# A nanobody and its variants against an Spx/MgsR family regulator

The starting design was a nanobody (VHH) for which modelling found no settled position on its target, a transcriptional regulator of the Spx/MgsR family from Lachnospiraceae. Nothing here was measured experimentally; structures and binding effects alike are computational predictions.

Target sequence: MNVLIAYDRCSTCKRAEDFLKAQGVSFQKRPIKEENPTAKEIHEMRERSGLPLKRFFNTSGLLYKSMNLKDKLPDMSEEEQEQLLSTDGMLVKRPIFLYGEKVLVGFKEKEWLLALGKSV

Starting nanobody: EVQLVESGGGLVQPGGSLTLSCAASGFTFTPPLMAWYRQAPGKKRELVAFIFLNGITSYMDSVKGRFTISRDNAKNSVYLQMNSLRAEDTAVYYCAAPDRVRPSLSWGQGTLVTVSS

Predicted complex (target, then binder):
Amino acid sequence: MNVLIAYDRCSTCKRAEDFLKAQGVSFQKRPIKEENPTAKEIHEMRERSGLPLKRFFNTSGLLYKSMNLKDKLPDMSEEEQEQLLSTDGMLVKRPIFLYGEKVLVGFKEKEWLLALGKSV
Amino acid sequence: EVQLVESGGGLVQPGGSLTLSCAASGFTFTPPLMAWYRQAPGKKRELVAFIFLNGITSYMDSVKGRFTISRDNAKNSVYLQMNSLRAEDTAVYYCAAPDRVRPSLSWGQGTLVTVSS
């Protein structure tokens, strides 16, 4: 099952959705705000992707900045960071595309083409 | 069947202070994270502050230096000391903690804070 975790007011998420449709890829949409990832799901996505946990934070977001998380994250365990990410979907980097065993975080067309097995 | 009960809200003048309390019951473990959220009329609920078991805290910018979150792990309680209150702090304040069984936070019913002349 392919899943696009996204926010409907996010222009980057819209571009990712249009890109996937243009590539002929079927997927389900999951609204990141109303159906935000759980701490367990964040943990699993990190294990599958091999990405550092910071990549899962929406570092440009108002909530991230207003809570001064840049300065707090180094003092938090990975479990604490996963629990924090699960408290509000607006803290989570979007879009996230779950494609088989692959986890893509943040839309970048070239990286997503490679993940889909398409030539650039 | 976890329950969170907020108290301590009320009417206060600008520049005044209030202490909010939240008692958590029905947890079989000490919650690793407890938080305060607020919701002003016509606005979305927003995270105000959080606190972890190890004492790590964080605050939204608009309350930093005015609000202090603390917890008493023996009582499974979290507190919000609110000083130098402003009209924009008027909201229903909610306590929240992760629920081991459910995928989302457990919430209290809220306590109203009104800051008005």
């Amino acid at each position: 099952m392919n899943v696009l975790i996204a926010y409907d007011r996010c222009s980057t998420c819209k571009r990712a959705e249009d890109f996937l449709k243009a590539q002929g890829v079927s997927f389900q949409k999951r609204p990141i705000k109303e159906e935000n990832p759980t701490a367990k799901e964040i943990h699993e996505m990190r294990e599958r992707s091999g990405l550092p946990l910071k990549r899962f934070f929406n570092t440009s977001g108002l909530l991230y900045k207003s809570m001064n998380l840049k300065d707090k994250l180094p003092d938090m365990s990975e479990e604490e960071q996963e629990q924090l990410l699960s408290t509000d979907g607006m803290l989570v980097k979007r879009p996230i595309f779950l494609y088989g065993e692959k986890v893509l975080v943040g839309f970048k067309e070239k990286e997503w083409l490679l993940a889909l097995g398409k030539s650039v | 069947e976890v329950q969170l009960v907020e108290s301590g809200g009320g009417l206060v003048q600008p520049g005044g202070s209030l202490t909010l309390s939240c008692a958590a019951s029905g947890f079989t473990f000490t919650p690793p994270l407890m938080a305060w959220y607020r919701q002003a009329p016509g606005k979305k609920r927003e995270l105000v502050a959080f606190i972890f078991l190890n004492g790590i805290t964080s605050y939204m910018d608009s309350v930093k230096g005015r609000f202090t979150i603390s917890r008493d792990n023996a009582k499974n309680s979290v507190y919000l000391q609110m000083n130098s209150l402003r009209a924009e702090d008027t909201a229903v304040y909610y306590c929240a903690a992760p629920d081991r069984v459910r995928p989302s936070l457990s919430w209290g019913q809220g306590t109203l804070v009104t800051v008005s002349s």

Residues are numbered sequentially along each chain, with no antibody numbering scheme. Each design was made from the best one so far, called the reference, and compared with it.

## Leu33Arg

Predicted binding after Leu33Arg, in the nanobody's CDR1, was weaker. A branched hydrocarbon became a long, positively charged side chain. Neither version had a reliable placement on the target, so no contact could explain the loss, and the starting design remained the reference.

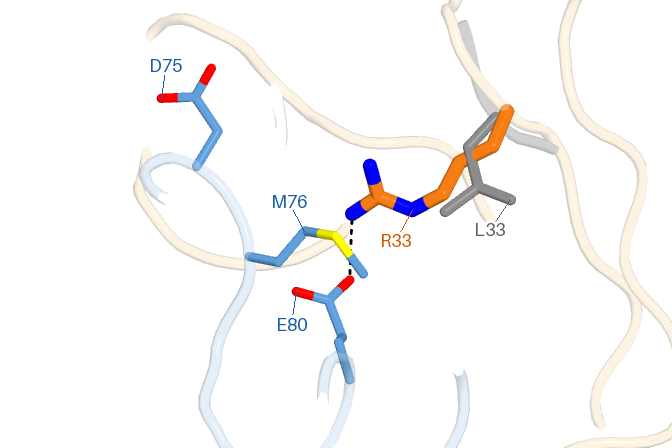
Leu33Arg near target Asp75, Met76 and Glu80, with the old binder laid onto the new pose (old side chain gray, new one orange, target residues blue). Each close-up shows one of several predicted models, with close polar atoms joined by dashes; some don't hold up in repeat predictions, and the text doesn't count them.

## Phe50Arg

The sequence containing Phe50Arg, in CDR2, was predicted to bind more loosely. The mutation exchanged an aromatic ring for a charge, but the complex was poorly defined both before and after, leaving the cause open. The nanobody kept Phe50.

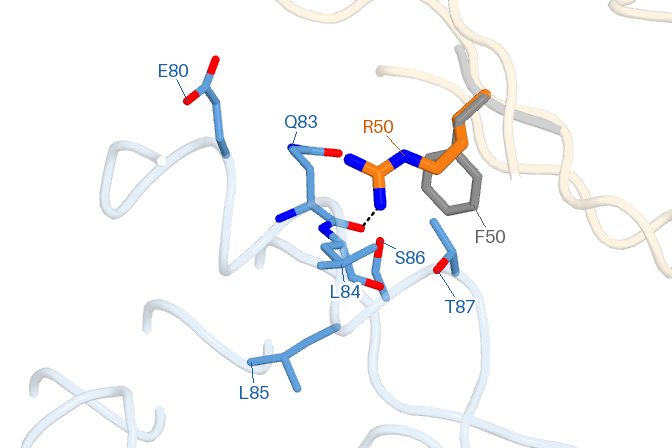
Phe50Arg near target Glu80, Gln83, Leu84 and Thr87, with the old binder laid onto the new pose.

## Ser58Ala + Tyr59Val

The CDR2 pair Ser58Ala + Tyr59Val came out as probably far tighter than the reference in the predictions. The nanobody now took up a definite position, with its Ala58 resting against target Met67 and Lys72 and its Val59 just grazing target Ser66 and Met67.

Removing a bulky tyrosine may have let the surfaces meet, or alanine may have suited the nearby methionine. This comparison could not separate the two effects, and both mutations were carried forward.

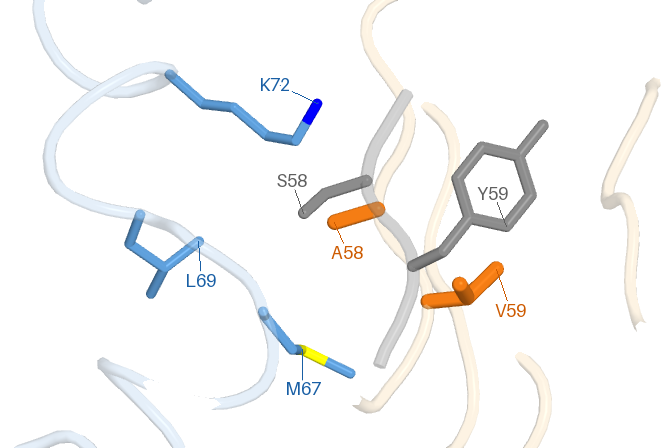
Ser58Ala + Tyr59Val with target Met67, Leu69 and Lys72.

## Pro98Leu

In the modelled complex, Pro98Leu in CDR3 was an affinity-enhancing change. Proline had scarcely reached target Gln83, whereas leucine lay against it, probably covering more of that helix.

Elsewhere, nanobody Arg100 gained a salt bridge to target Glu79, and nanobody Lys44 drew close to the like charge of target Lys33. Nanobody Phe50 lost its contact with target Met76, and nanobody Asp61 its backbone hydrogen bond to target Ser66. The balance was favorable, and Leu98 joined the reference.

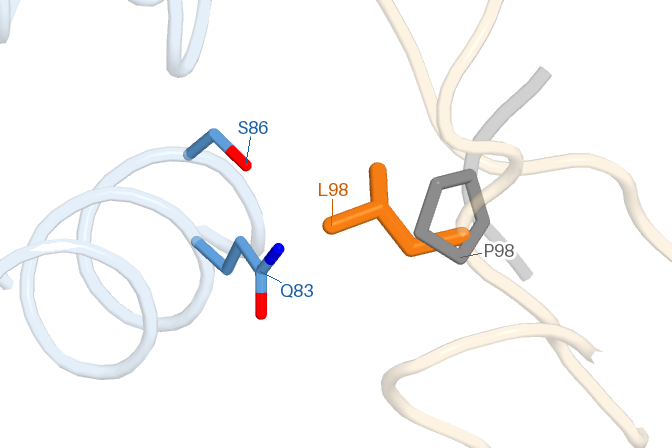
Pro98Leu with target Gln83 and Ser86.

## Ile56Arg

Ile56Arg, in CDR2, amounted to a large predicted setback. Isoleucine had packed against target Asp75 and Met76. Arginine kept those contacts and added a hydrogen bond to the Asp75 backbone and a salt bridge to target Glu80, but nanobody Thr57 lost its backbone hydrogen bond to target Lys72.

The new polar bonds may not have repaid that loss and the cost of stripping water from charged groups. Ile56 stayed.

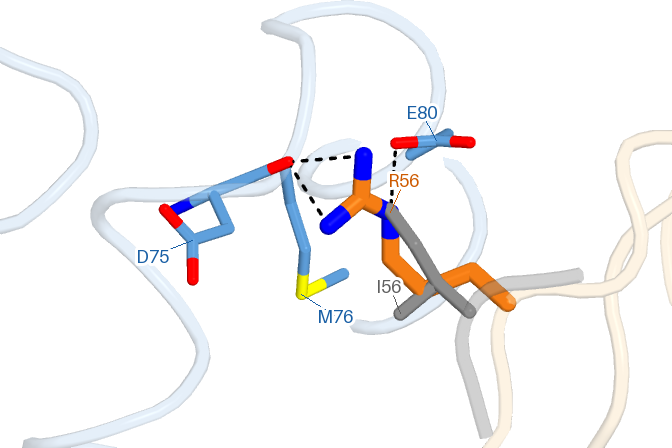
Ile56Arg with target Asp75, Met76 and Glu80.

## Phe52Arg

The computed consequence of Phe52Arg, in CDR2, was greatly weakened binding. The phenyl ring had rested on target Met76 and Glu80, and with arginine the nanobody no longer had a dependable pose. A nearby glutamate was apparently not enough to make a positive charge a substitute for ring packing. Phe52 was retained.

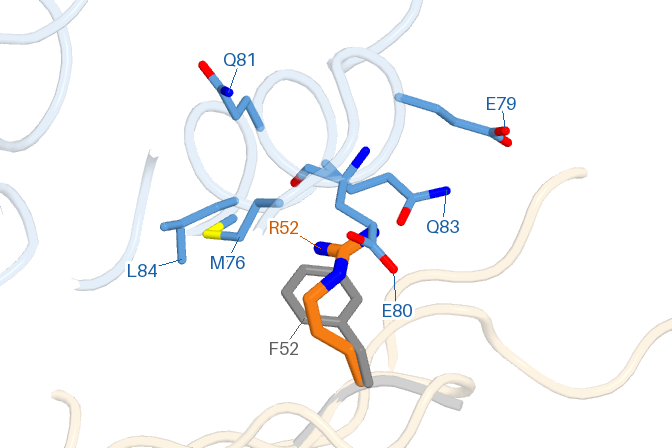
Phe52Arg laid onto the earlier design's pose, near target Met76, Glu79, Glu80 and Leu84.

## Phe52Tyr

Modelled binding after Phe52Tyr was much weaker. Tyrosine preserved the packing on target Met76 and Glu80, reached Gln83, and hydrogen-bonded to the target backbone at Glu80 and Leu84. Nanobody Ile56, however, came away from target Asp75.

Making room for the hydroxyl may have displaced the loop, and burying it would also have cost its bonds to water. The mutation was dropped.

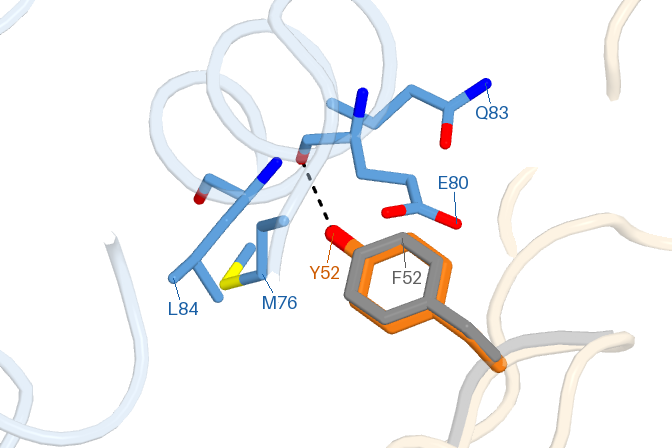
Phe52Tyr with target Met76, Glu80, Gln83 and Leu84.

## Arg100Tyr

The sequence containing Arg100Tyr, in CDR3, was predicted to bind about as tightly as the reference. The salt bridge to target Glu79 disappeared, and tyrosine found no lasting partner. Packing also lapsed between nanobody Ile56 and target Asp75, and between nanobody Asp61 and target Ser66.

These contacts seemed to contribute little on balance, which also made the lost Asp75 contact an unlikely full explanation for Phe52Tyr. The reference kept Arg100.

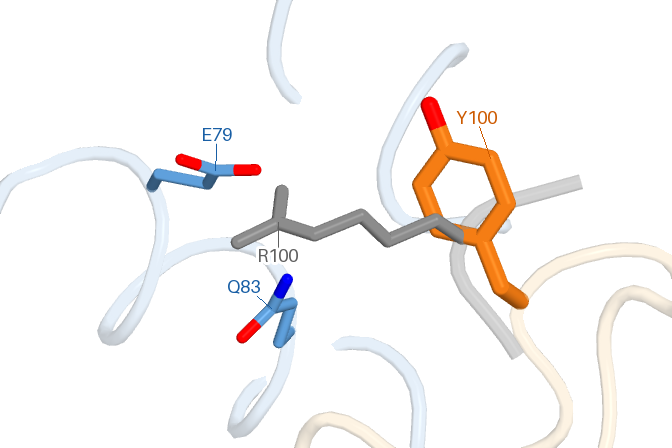
Arg100Tyr with target Glu79 and Gln83.

## Pro32Tyr

In the computed complex, Pro32Tyr in CDR1 was a strongly affinity-reducing change. Both residues packed against target Gln83, while the salt bridge from nanobody Arg100 to target Glu79 was lost.

Since that bridge had appeared dispensable, the contacts did not explain so large a drop. Proline's compactness or its restraint of the loop may have mattered, and it was kept.

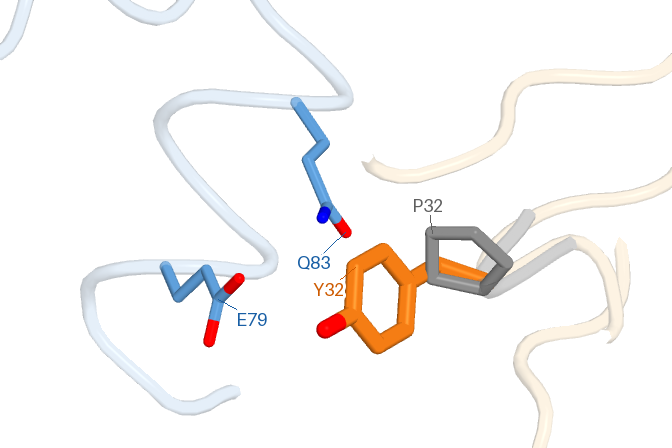
Pro32Tyr with target Glu79 and Gln83.

## Phe50Arg with Ala58, Val59 and Leu98 present

On this background, Phe50Arg was a major setback for predicted binding. The ring had sat against target Met67, Leu69 and Leu84, and the arginine design could not be placed with confidence. These nonpolar side chains offer nothing to compensate a buried charge, which probably explained the result. The reference was unchanged.

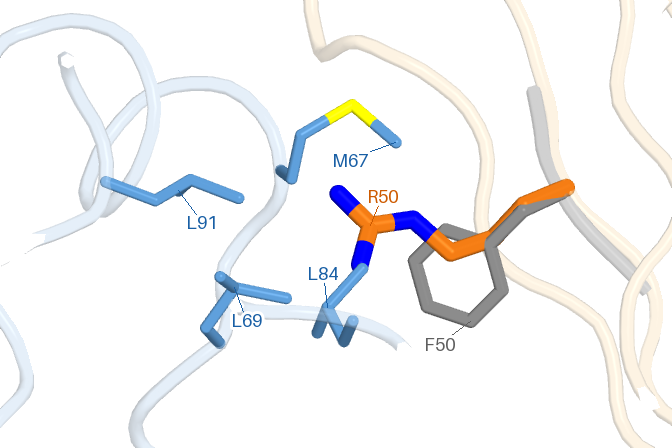
Phe50Arg laid onto the earlier design's pose, near target Met67, Leu69, Leu84 and Leu91.

## Ala58Asn

Ala58Asn, in CDR2, sharply weakened modelled binding. Alanine had lain against target Lys72, whereas asparagine left the complex without a well-defined arrangement. Its amide may have been too large for this close approach, or badly placed to find hydrogen-bond partners. It was not carried forward.

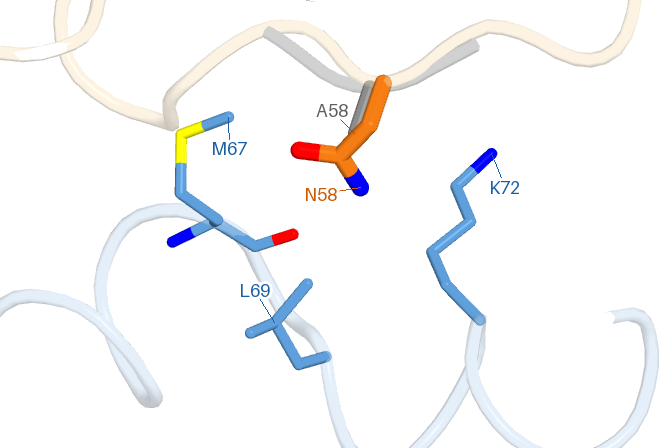
Ala58Asn laid onto the earlier design's pose, near target Met67, Leu69 and Lys72.

## Ala58Ser

The predicted consequence of Ala58Ser, which restored the starting residue, was strengthened binding. Serine kept the contact with target Lys72 and added a hydrogen bond to the backbone of target Met67. Nanobody Phe50 also regained target Met76.

A small hydroxyl apparently fitted where the larger amide had not. The result also pointed to Tyr59Val as the source of the earlier paired gain, although Leu98 had since altered the background. This design became the reference.

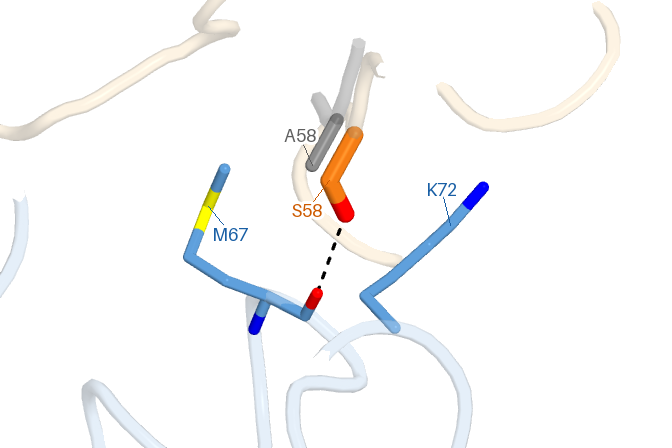
Ala58Ser with target Met67 and Lys72.

## Phe50Asn + Ile56Val

Computed binding after Phe50Asn + Ile56Val was far weaker. Nanobody Phe50 had covered target Met67, Leu69, Met76 and Leu84, while Ile56 had met target Asp75 and Met76. With both CDR2 side chains shortened and one made polar, no convincing pose remained.

Lost hydrophobic packing was the likely cause, though the share of each mutation was unknown. Neither was kept.

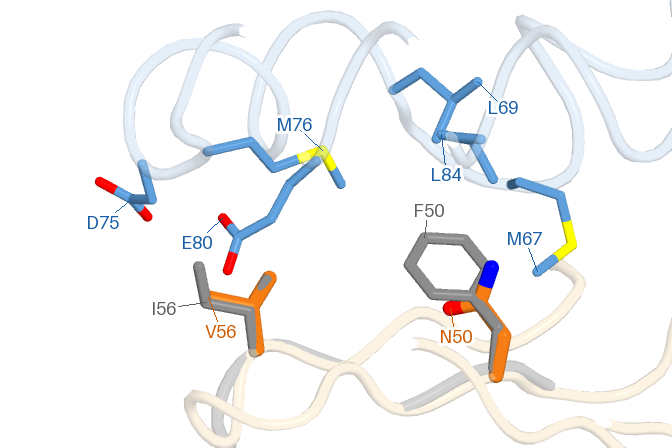
Phe50Asn + Ile56Val laid onto the earlier design's pose, near target Met67, Leu69, Asp75, Met76 and Leu84.

## Leu98Ser

The sequence containing Leu98Ser was expected to bind much more loosely. Leucine's packing on target Gln83 gave way to a hydrogen bond with the same residue, and nanobody Tyr37 gained one to the backbone of target Thr87.

Leucine had now outranked both proline and serine, suggesting that this CDR3 position needed nonpolar reach more than a polar bond. Leu98 remained.

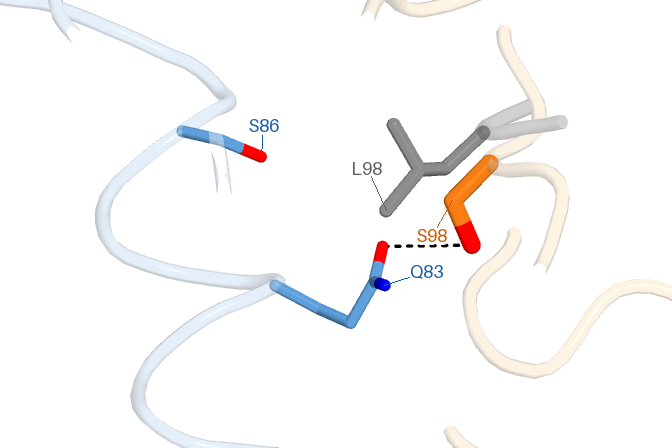
Leu98Ser with target Gln83 and Ser86.

## Phe52His

Phe52His was predicted to be far looser than the reference. Phenylalanine had packed on target Met76 and Glu80, but the histidine design had no secure placement. Histidine is also aromatic, so its smaller size and greater polarity were the plausible liabilities. The mutation was set aside.

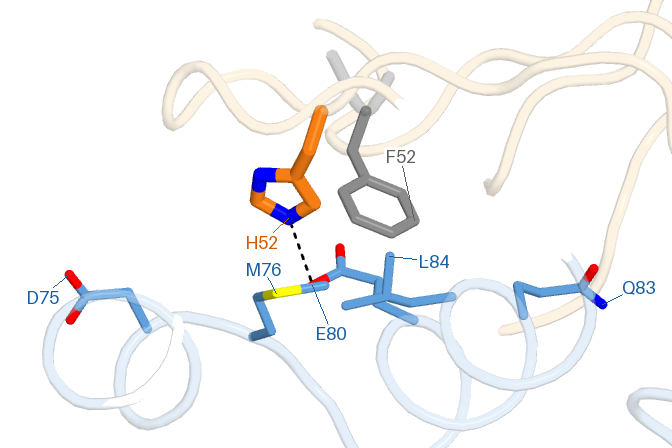
Phe52His with target Asp75, Met76, Glu80, Gln83 and Leu84.

## Asn54Ser

In the modelled complex, Asn54Ser in CDR2 was an affinity-enhancing change. Asparagine and serine each hydrogen-bonded to target Glu80, so the contacts did not account for the gain. The shorter side chain may have made that bond with less crowding or less loss of freedom. Ser54 entered the reference.

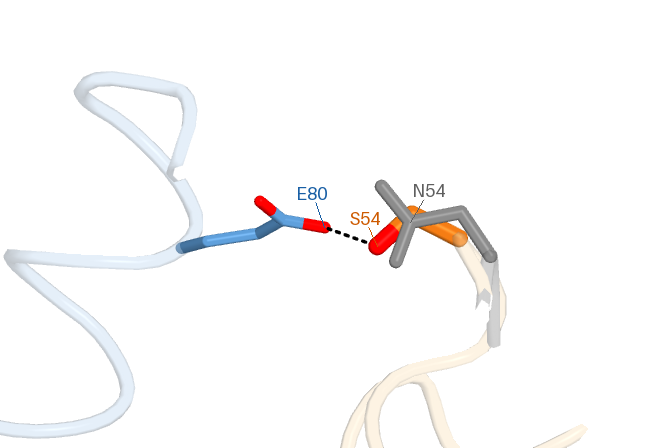
Asn54Ser with target Glu80.

## Phe52His with Ser54 present

Alongside Ser54, Phe52His was again a large predicted setback. The packing on target Met76 and Glu80 gave way to an uncertain pose, so the nearby serine had evidently not made a more polar ring acceptable. Phe52 stayed.

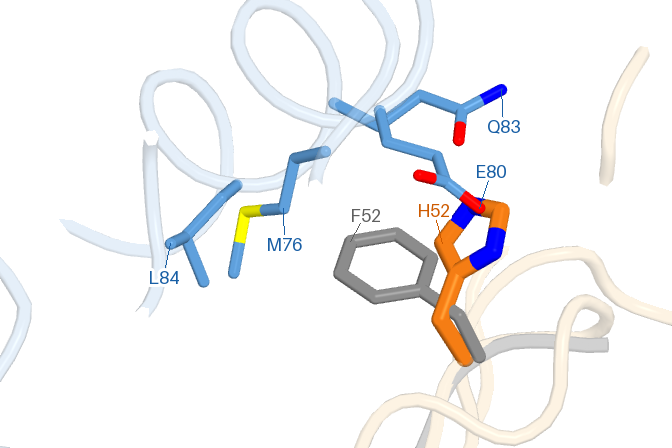
Phe52His laid onto the earlier design's pose, near target Met76, Glu80, Gln83 and Leu84.

## Arg100Gly

The computed consequence of Arg100Gly was roughly preserved binding. Glycine made no persistent contact in place of the salt bridge to target Glu79, and nanobody Phe50 slipped off target Met76.

With both a large ring and no side chain tolerated here, the bridge probably added little, as is common for charge pairs competing with water. The reference was left as it was.

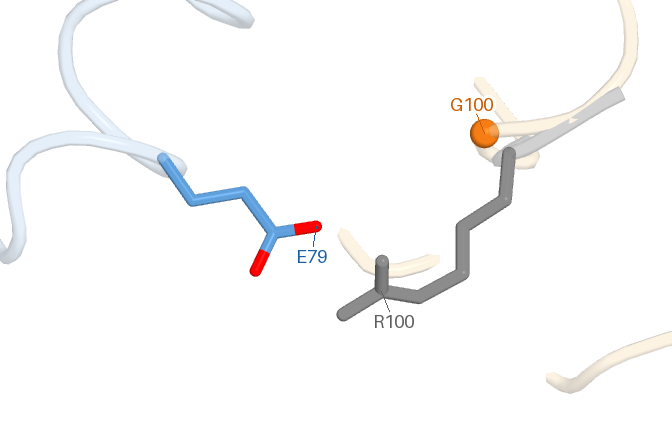
Arg100Gly with target Glu79.

## Phe52Trp + Ile56Arg

Predicted binding after Phe52Trp + Ile56Arg was much weaker. The original CDR2 residues had shared target Met76, with phenylalanine also on target Glu80 and isoleucine on target Asp75. The new design had no reliable binding geometry.

Ile56Arg alone had been very damaging in an earlier background, so the effect of tryptophan could not be judged separately. Both mutations were discarded.

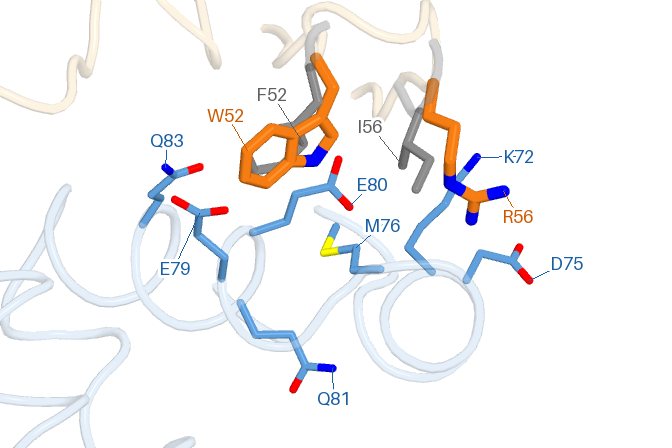
Phe52Trp + Ile56Arg laid onto the earlier design's pose, near target Lys72, Asp75, Met76, Glu80 and Gln83.

## The best design: Asn54Ser + Tyr59Val + Pro98Leu

The highest-ranked design differed from the start by Asn54Ser + Tyr59Val + Pro98Leu. Its predicted binding was far better, and its interface was confidently modelled.

Final nanobody: EVQLVESGGGLVQPGGSLTLSCAASGFTFTPPLMAWYRQAPGKKRELVAFIFLSGITSVMDSVKGRFTISRDNAKNSVYLQMNSLRAEDTAVYYCAALDRVRPSLSWGQGTLVTVSS

CDR2 supplied much of the contact. Around it, framework Leu47 lay against target Leu63 and Met67, while Pro103 and Leu105 of CDR3 met target Thr38 and Thr87, respectively. These outer positions were not varied.

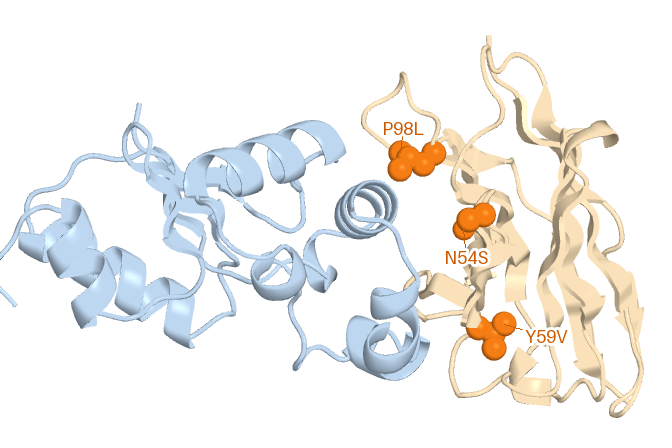
The whole final complex, with the target pale blue, the nanobody pale orange and the side chains that differ from the start as orange spheres.

## What this target wants from a binder

The predictions favored closely fitted nonpolar side chains over the largely helical patch formed by target Met67, Leu69, Met76 and Leu84. On the nanobody, that meant phenylalanine at 50 and 52 and isoleucine at 56, with Pro32 and Leu98 against target Gln83. Small polar residues were preferred beside this core: Ser54 bonding to target Glu80, and Ser58 to the backbone of target Met67. Valine appeared preferable to tyrosine at nanobody position 59, though it was never tested alone, and position 100 was tolerant.

The predictions argued against arginine at nanobody positions 50, 52 or 56, even with acidic target residues close by. They also disfavored more polar rings at 52, tyrosine at 32, asparagine at 58 and serine at 98. Extra hydrogen bonds or salt bridges did not improve predicted affinity when they came from replacing a well-packed hydrophobic residue.